The target was an AraC-type arabinose-binding/dimerisation domain-containing protein.

Target sequence: MKLFNLESHLHEKDKYMAPLTAFEKTKVVQIQLTAGNGIPDHMANADLLIVVQKGIVVFEVAGERVELTPSQMLYMEPKEQHSLQAVDDVELLLIRVER

Starting minibinder sequence: GREPTEEEVEEFKEKIRNSKTDEELMNIAMEVYRRFPGEEGGKEPKVSAKELFRRIKKFGAKDREEIKEFLEMTLEDSINTFSWFLSEAMKMQ

A model of the two together, with the target as the first chain:
Amino acid sequence: MKLFNLESHLHEKDKYMAPLTAFEKTKVVQIQLTAGNGIPDHMANADLLIVVQKGIVVFEVAGERVELTPSQMLYMEPKEQHSLQAVDDVELLLIRVER
Amino acid sequence: GREPTEEEVEEFKEKIRNSKTDEELMNIAMEVYRRFPGEEGGKEPKVSAKELFRRIKKFGAKDREEIKEFLEMTLEDSINTFSWFLSEAMKMQ
Repeated sequence: MKLFNLESHLHEKDKYMAPLTAFEKTKVVQIQLTAGNGIPDHMANADLLIVVQKGIVVFEVAGERVELTPSQMLYMEPKEQHSLQAVDDVELLLIRVER
Repeated sequence: GREPTEEEVEEFKEKIRNSKTDEELMNIAMEVYRRFPGEEGGKEPKVSAKELFRRIKKFGAKDREEIKEFLEMTLEDSINTFSWFLSEAMKMQ
């Protein structure tokens, strides 16, 4: 069993991105962005689940805008182009599963 | 710039996995960044291998093994993802 403490780094950094854990074909990444910051268009060669811990982030997936909150989870298929931009300070988990 | 082939991606991932020093790992990453431009790369990195390692750690990774994992992951995803990650890391003065 491993317990992970999900701490905010945004008091020191505008952007934080680090691996949290990995097992089998799964990698979990912590991503934290201050308001207005984002990640430009890219894709993953894996299934992606996005869980927001705190804040609000807007994803653009194949031209469709989705506002993601802590009460929602976003799924994207491999190679779906996407970008994201923090509406307010956002802390999220990216769960990446290789096929 | 062109996209790397699947074979080139696997070759670089293996080099990353098998690297034995911080500097060796950074030299591999800088080679990919220089060789496959994407939107961000295709130019000479303006930092030394030692400085790049320090800046990637400042971005969030704790040690060489986490950096290897992240570099392999981003390279598998796309050259744009890889080059964006390195470009952002280089800004972490």

All structures and changes in binding described here were computed, not measured.

## Candidate 1: Phe70Met

Phe70Met, in the binder's fourth helix, likely favored complex formation by a wide margin. Both side chains lay against target Met17, Ala18, Pro19 and Val29, and binder Glu69 now reached Pro19 too. Flexible methionine may have fitted this nonpolar patch better than a rigid ring. The substitution was kept.

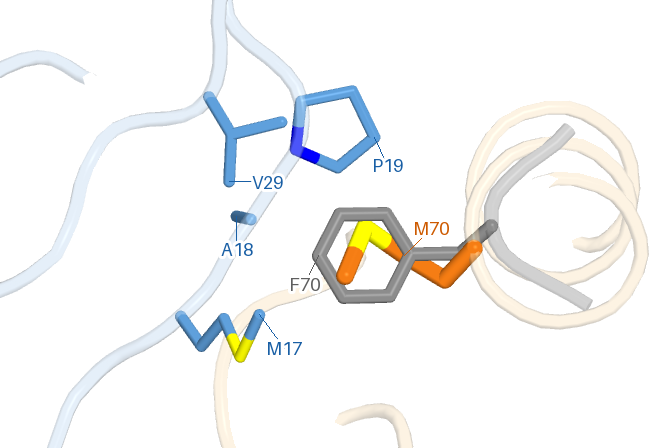
Phe70Met, with the old side chain in gray, the new one in orange, and target Met17, Ala18, Pro19 and Val29 in blue. Each close-up shows one of several predicted models, with close polar atoms joined by dashes; the text counts only contacts that most of the models share.

## Candidate 2: Ser78Trp

In predicted binding, Ser78Trp was neither a gain nor a loss relative to the best design so far. In this binder loop, serine touched target Met43, while tryptophan also reached His42. The added contact brought no evident benefit, so serine stayed.

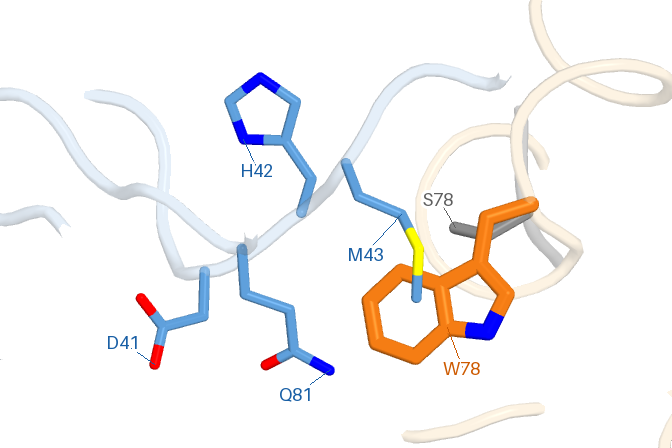
Ser78Trp beside target Asp41, His42, Met43 and Gln81.

## Candidate 3: Glu88Asp

Glu88Asp, in the fifth helix, appeared in the prediction to impair binding severely and was dropped. Aspartate preserved the salt bridge to target Lys15. However, binder Trp84 gained contacts with target Lys15 and Gly38, while binder Phe59 lost its packing against target Tyr16 and Met17 and its backbone hydrogen bond to Met17. Reaching the lysine with a shorter side chain may have shifted the surrounding interface.

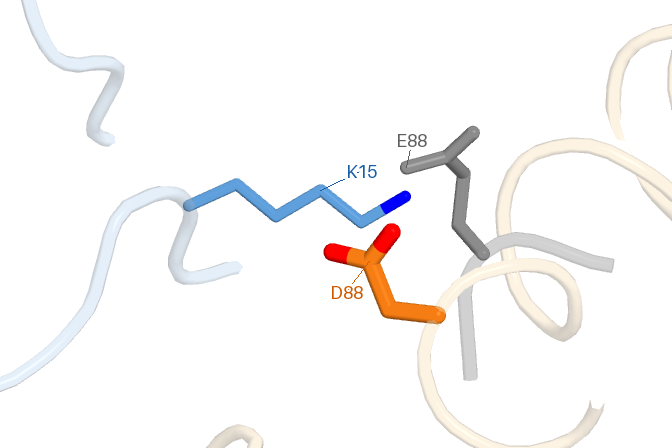
Glu88Asp beside target Lys15.

## Candidate 4: Thr81Leu

The Thr81Leu variant was predicted to engage the target more strongly than the best design so far, and it was carried forward. In the fifth helix, threonine had touched target His42 and hydrogen-bonded to the backbone of Met43. Leucine retained only the His42 contact, suggesting that its larger nonpolar surface more than repaid the lost bond.

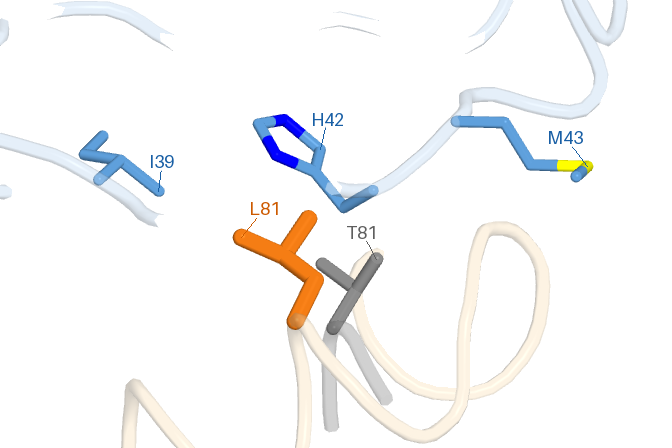
Thr81Leu with target Ile39, His42 and Met43.

## Candidate 5: Met70Gln

Met70Gln weakened the modelled interaction and was set aside. Methionine had covered target Met17, Ala18, Pro19 and Val29, whereas glutamine met only Pro19. Binder Phe85 also lost touch with target Met17. Glutamine is close to methionine in size, so its polar amide was probably the poor match for this patch.

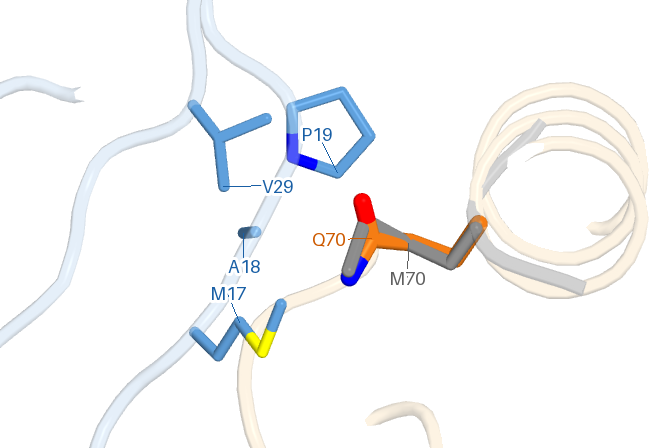
Met70Gln with target Met17, Ala18, Pro19 and Val29.

## Candidate 6: Phe59Tyr

With Phe59Tyr in its third helix, the binder was expected to grip the target far less well. The backbone hydrogen bond to target Met17 survived, but the ring no longer rested against Lys15, Tyr16 and Met17, and binder Glu88 lost its packing against Lys15. The added hydroxyl may have lacked room or a polar partner. Phenylalanine stayed.

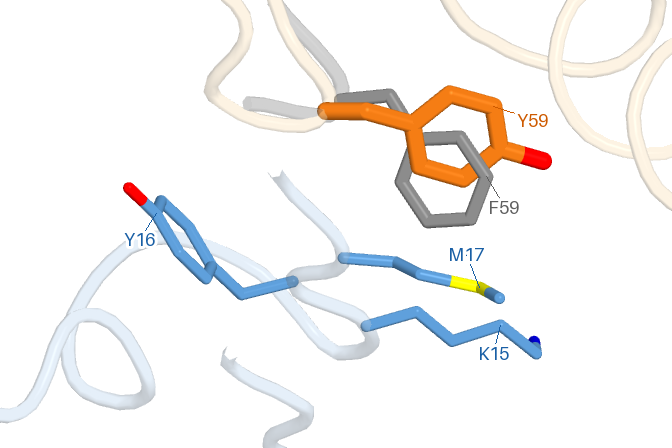
Phe59Tyr beside target Lys15, Tyr16 and Met17.

## Candidate 7: Glu76Lys

Glu76Lys, in the fourth helix, likely left complex formation unaffected and was not adopted. Glutamate had touched and hydrogen-bonded to target Asn45. Lysine kept that partner, bonding through its backbone, and added a salt bridge to target Glu98. It also sat near the target's positive Arg96, so attraction and repulsion may have cancelled.

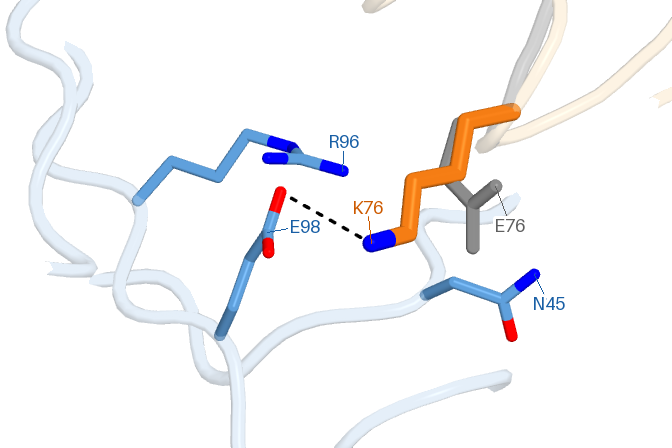
Glu76Lys with target Asn45, Arg96 and Glu98.

## Candidate 8: Ser78His

For computed binding, Ser78His was on a par with the best design so far, and serine again stayed. By now the loop serine touched both target His42 and Met43, and histidine merely did the same. As with tryptophan, a ring seemed to offer nothing extra here.

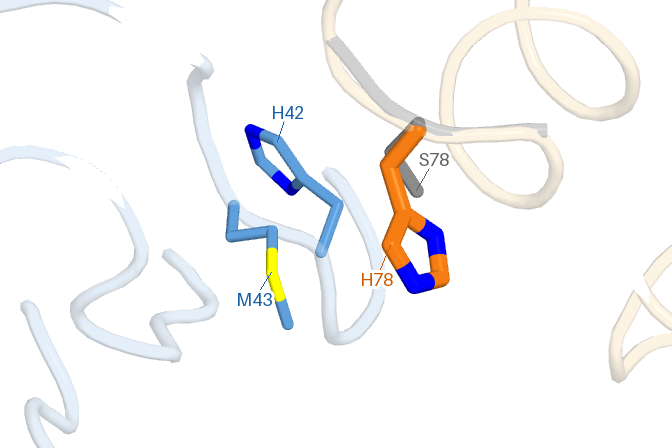
Ser78His beside target His42 and Met43.

## Candidate 9: Glu40Pro and Met92Leu

Together, the loop substitutions Glu40Pro and Met92Leu appeared to have no effect on predicted binding, and neither was kept. Binder Glu40 had leaned on target Pro40, which the new proline only grazed. Binder Met92 had touched target Lys15, while leucine found no lasting partner. Both contacts were probably dispensable, though the pairing could have hidden opposing effects.

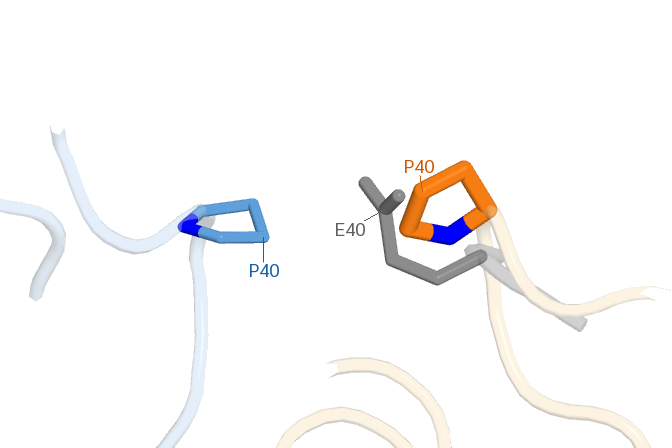
Binder Glu40Pro near target Pro40.

## Candidate 10: Trp84Met

The Trp84Met variant engaged the target far less strongly in the model than the best design so far and was discarded. From the fifth helix, tryptophan spanned target Met17, Ile39 and Pro40. Methionine missed Met17, and binder Phe59 lost contact with target Tyr16. The broad indole ring seemed to bridge these stretches of the target as a slender side chain could not.

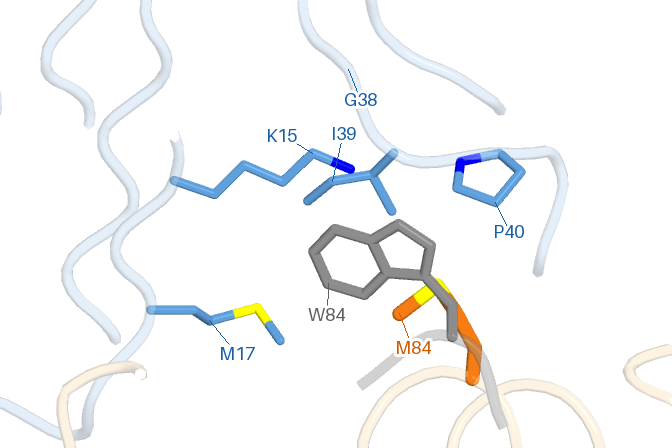
Trp84Met with target Lys15, Met17, Gly38, Ile39 and Pro40.

## Candidate 11: Ala61Pro and Ser78Asp

Ala61Pro and Ser78Asp, both in loops, jointly strengthened the predicted interaction and were carried forward. Alanine had only brushed target Met17 and Ala18, whereas proline settled against Pro19. Aspartate retained serine's contacts with target His42 and Met43 and added a hydrogen bond to the Met43 backbone. The backbone of binder Glu76 also gained a bond to target Asn45. Proline may have stiffened its loop and aspartate anchored the other, but neither could be credited alone.

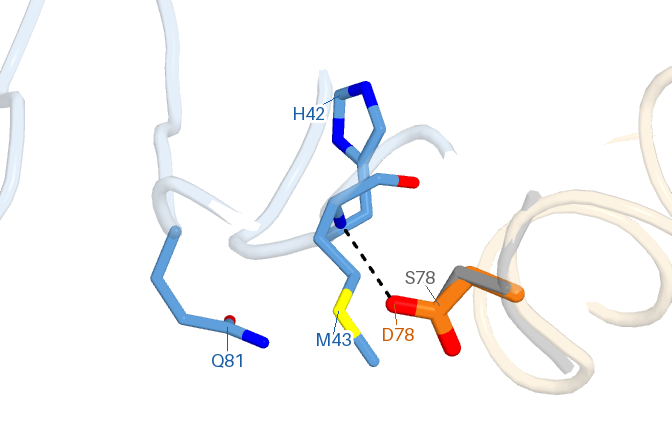
Ser78Asp beside target His42, Met43 and Gln81.

## Candidate 12: Glu7Lys

With Glu7Lys, the binder's computed grip was about the same, so glutamate stayed. Neither residue made lasting contact with the target from the first helix, which probably explains why reversing the charge mattered so little.

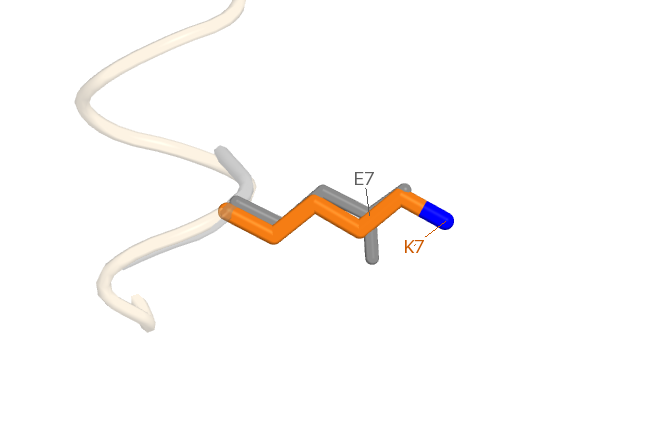
Glu7Lys, with no target residue near enough to draw.

## Candidate 13: Met70Lys

Met70Lys likely disfavored complex formation strongly and was rejected. Methionine had been lying against target Met17, Ala18 and Pro19. The lysine variant could not be placed reliably on the target, so its contacts were unknown. The cost of burying a charge in a nonpolar patch was a plausible cause, consistent with the glutamine result.

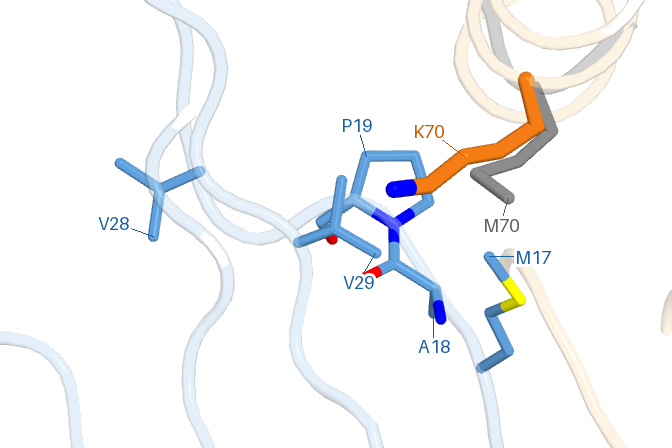
Met70Lys, laid onto the earlier design's pose, with target Met17, Ala18, Pro19, Val28 and Val29.

## Candidate 14: Ser83Asn

In terms of predicted binding, Ser83Asn was no step forward or back, and it was not retained. This fifth-helix position had no steady target partner before or after. Binder Glu40 lost contact with target Pro40, again at no apparent cost.

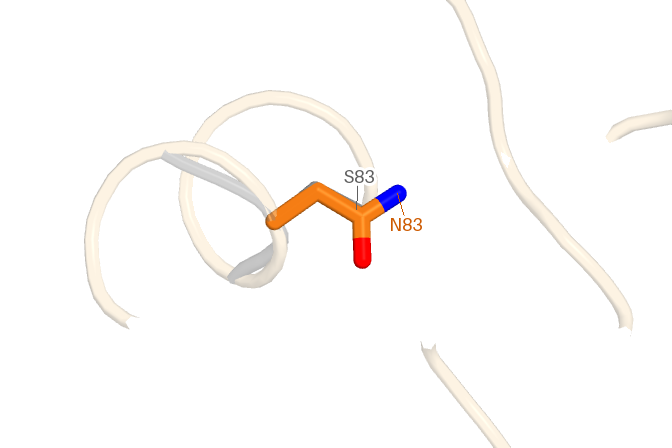
Ser83Asn, with no target residue within drawing range.

## Candidate 15: Glu40Gln

Glu40Gln appeared not to alter modelled binding, and glutamate remained. Glutamine gave up the binder loop's contact with target Pro40. Made alone, this substitution offered cleaner evidence that the contact contributed little.

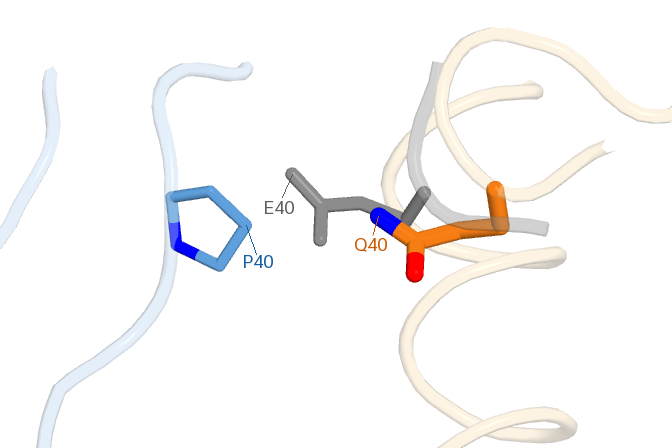
Binder Glu40Gln near target Pro40.

## Candidate 16: Ser19Ala

The Ser19Ala variant was predicted to engage the target about as strongly as the best design so far and was not kept. Neither side chain in this binder loop steadily touched the target, so removing the hydroxyl presumably took nothing from the interface.

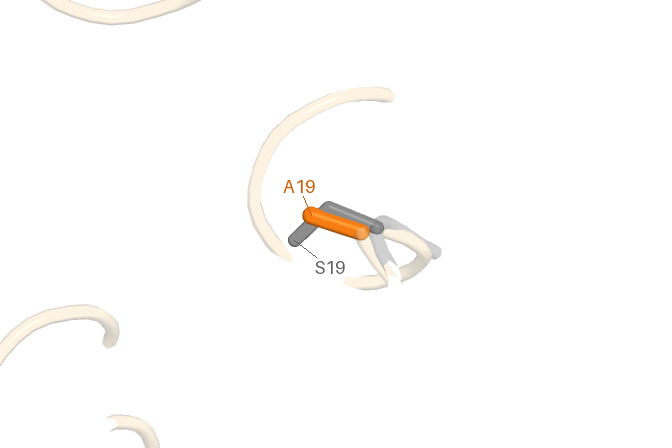
Binder Ser19Ala, with no target residue close enough to show.

## Candidate 17: Asp78Glu

Asp78Glu weakened the computed interaction, so the loop kept its aspartate. Both acids touched target His42 and Met43 and hydrogen-bonded to the Met43 backbone, so the contacts did not explain the difference. The longer glutamate may have been costlier to hold in place.

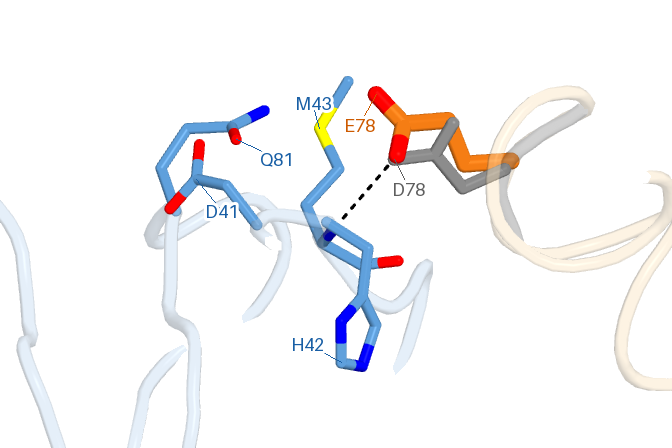
Asp78Glu with target Asp41, His42, Met43 and Gln81.

## Candidate 18: Gly60Ala

With Gly60Ala, the binder's predicted grip was far worse, and glycine stayed. Both residues only skimmed target Tyr16, Met17 and Ala18. However, neighboring binder Phe59 lost its backbone hydrogen bond to Met17, and binder Met92 lost contact with target Lys13. Glycine allows backbone angles that are unfavorable for alanine, and this loop may have needed them to align Phe59.

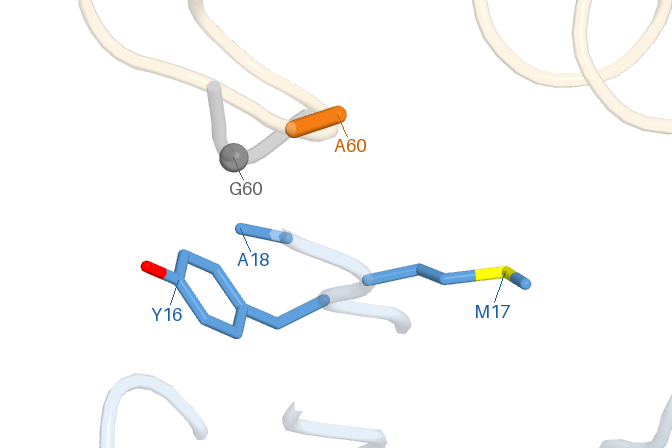
Gly60Ala beside target Tyr16, Met17 and Ala18.

## What the predictions favored

The best design overall carried Ala61Pro, Phe70Met, Ser78Asp and Thr81Leu. It was predicted to bind far better than the starting design, with a confidently modelled interface.

Final sequence: GREPTEEEVEEFKEKIRNSKTDEELMNIAMEVYRRFPGEEGGKEPKVSAKELFRRIKKFGPKDREEIKEMLEMTLEDDINLFSWFLSEAMKMQ

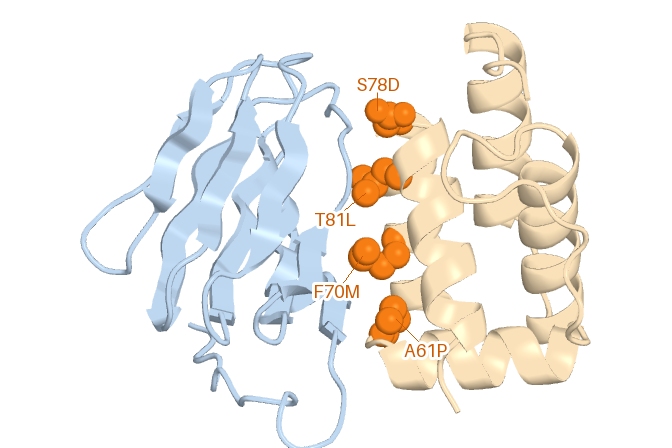
The whole final complex, with the target in pale blue, the binder in pale orange and the side chains that differ from the start as orange spheres.

The predictions favored closely fitted nonpolar side chains around target Met17 to Pro19. On the binder, that meant flexible methionine at 70, phenylalanine at 59 and a broad tryptophan at 84 reaching across to target Ile39 and Pro40. Binder Gly60 seemed to support the backbone pairing with target Met17, and position 88 preferred the longer acid, glutamate, opposite target Lys15.

Near target His42 and Met43, the predictions favored nonpolar leucine at binder position 81 and the shorter acid, aspartate, at 78, although its gain over serine was seen only together with Pro61. Binder Met73 and Asp77 both contacted target Arg96 but were never varied.

Substitutions away from the interface, rings at binder position 78 and a charge reversal at 76 brought no predicted gain. The changes to avoid were a polar or charged residue at 70, a hydroxyl on the ring at 59, even a small side chain at 60, a slimmer one at 84, and swapping the acid lengths at 78 or 88.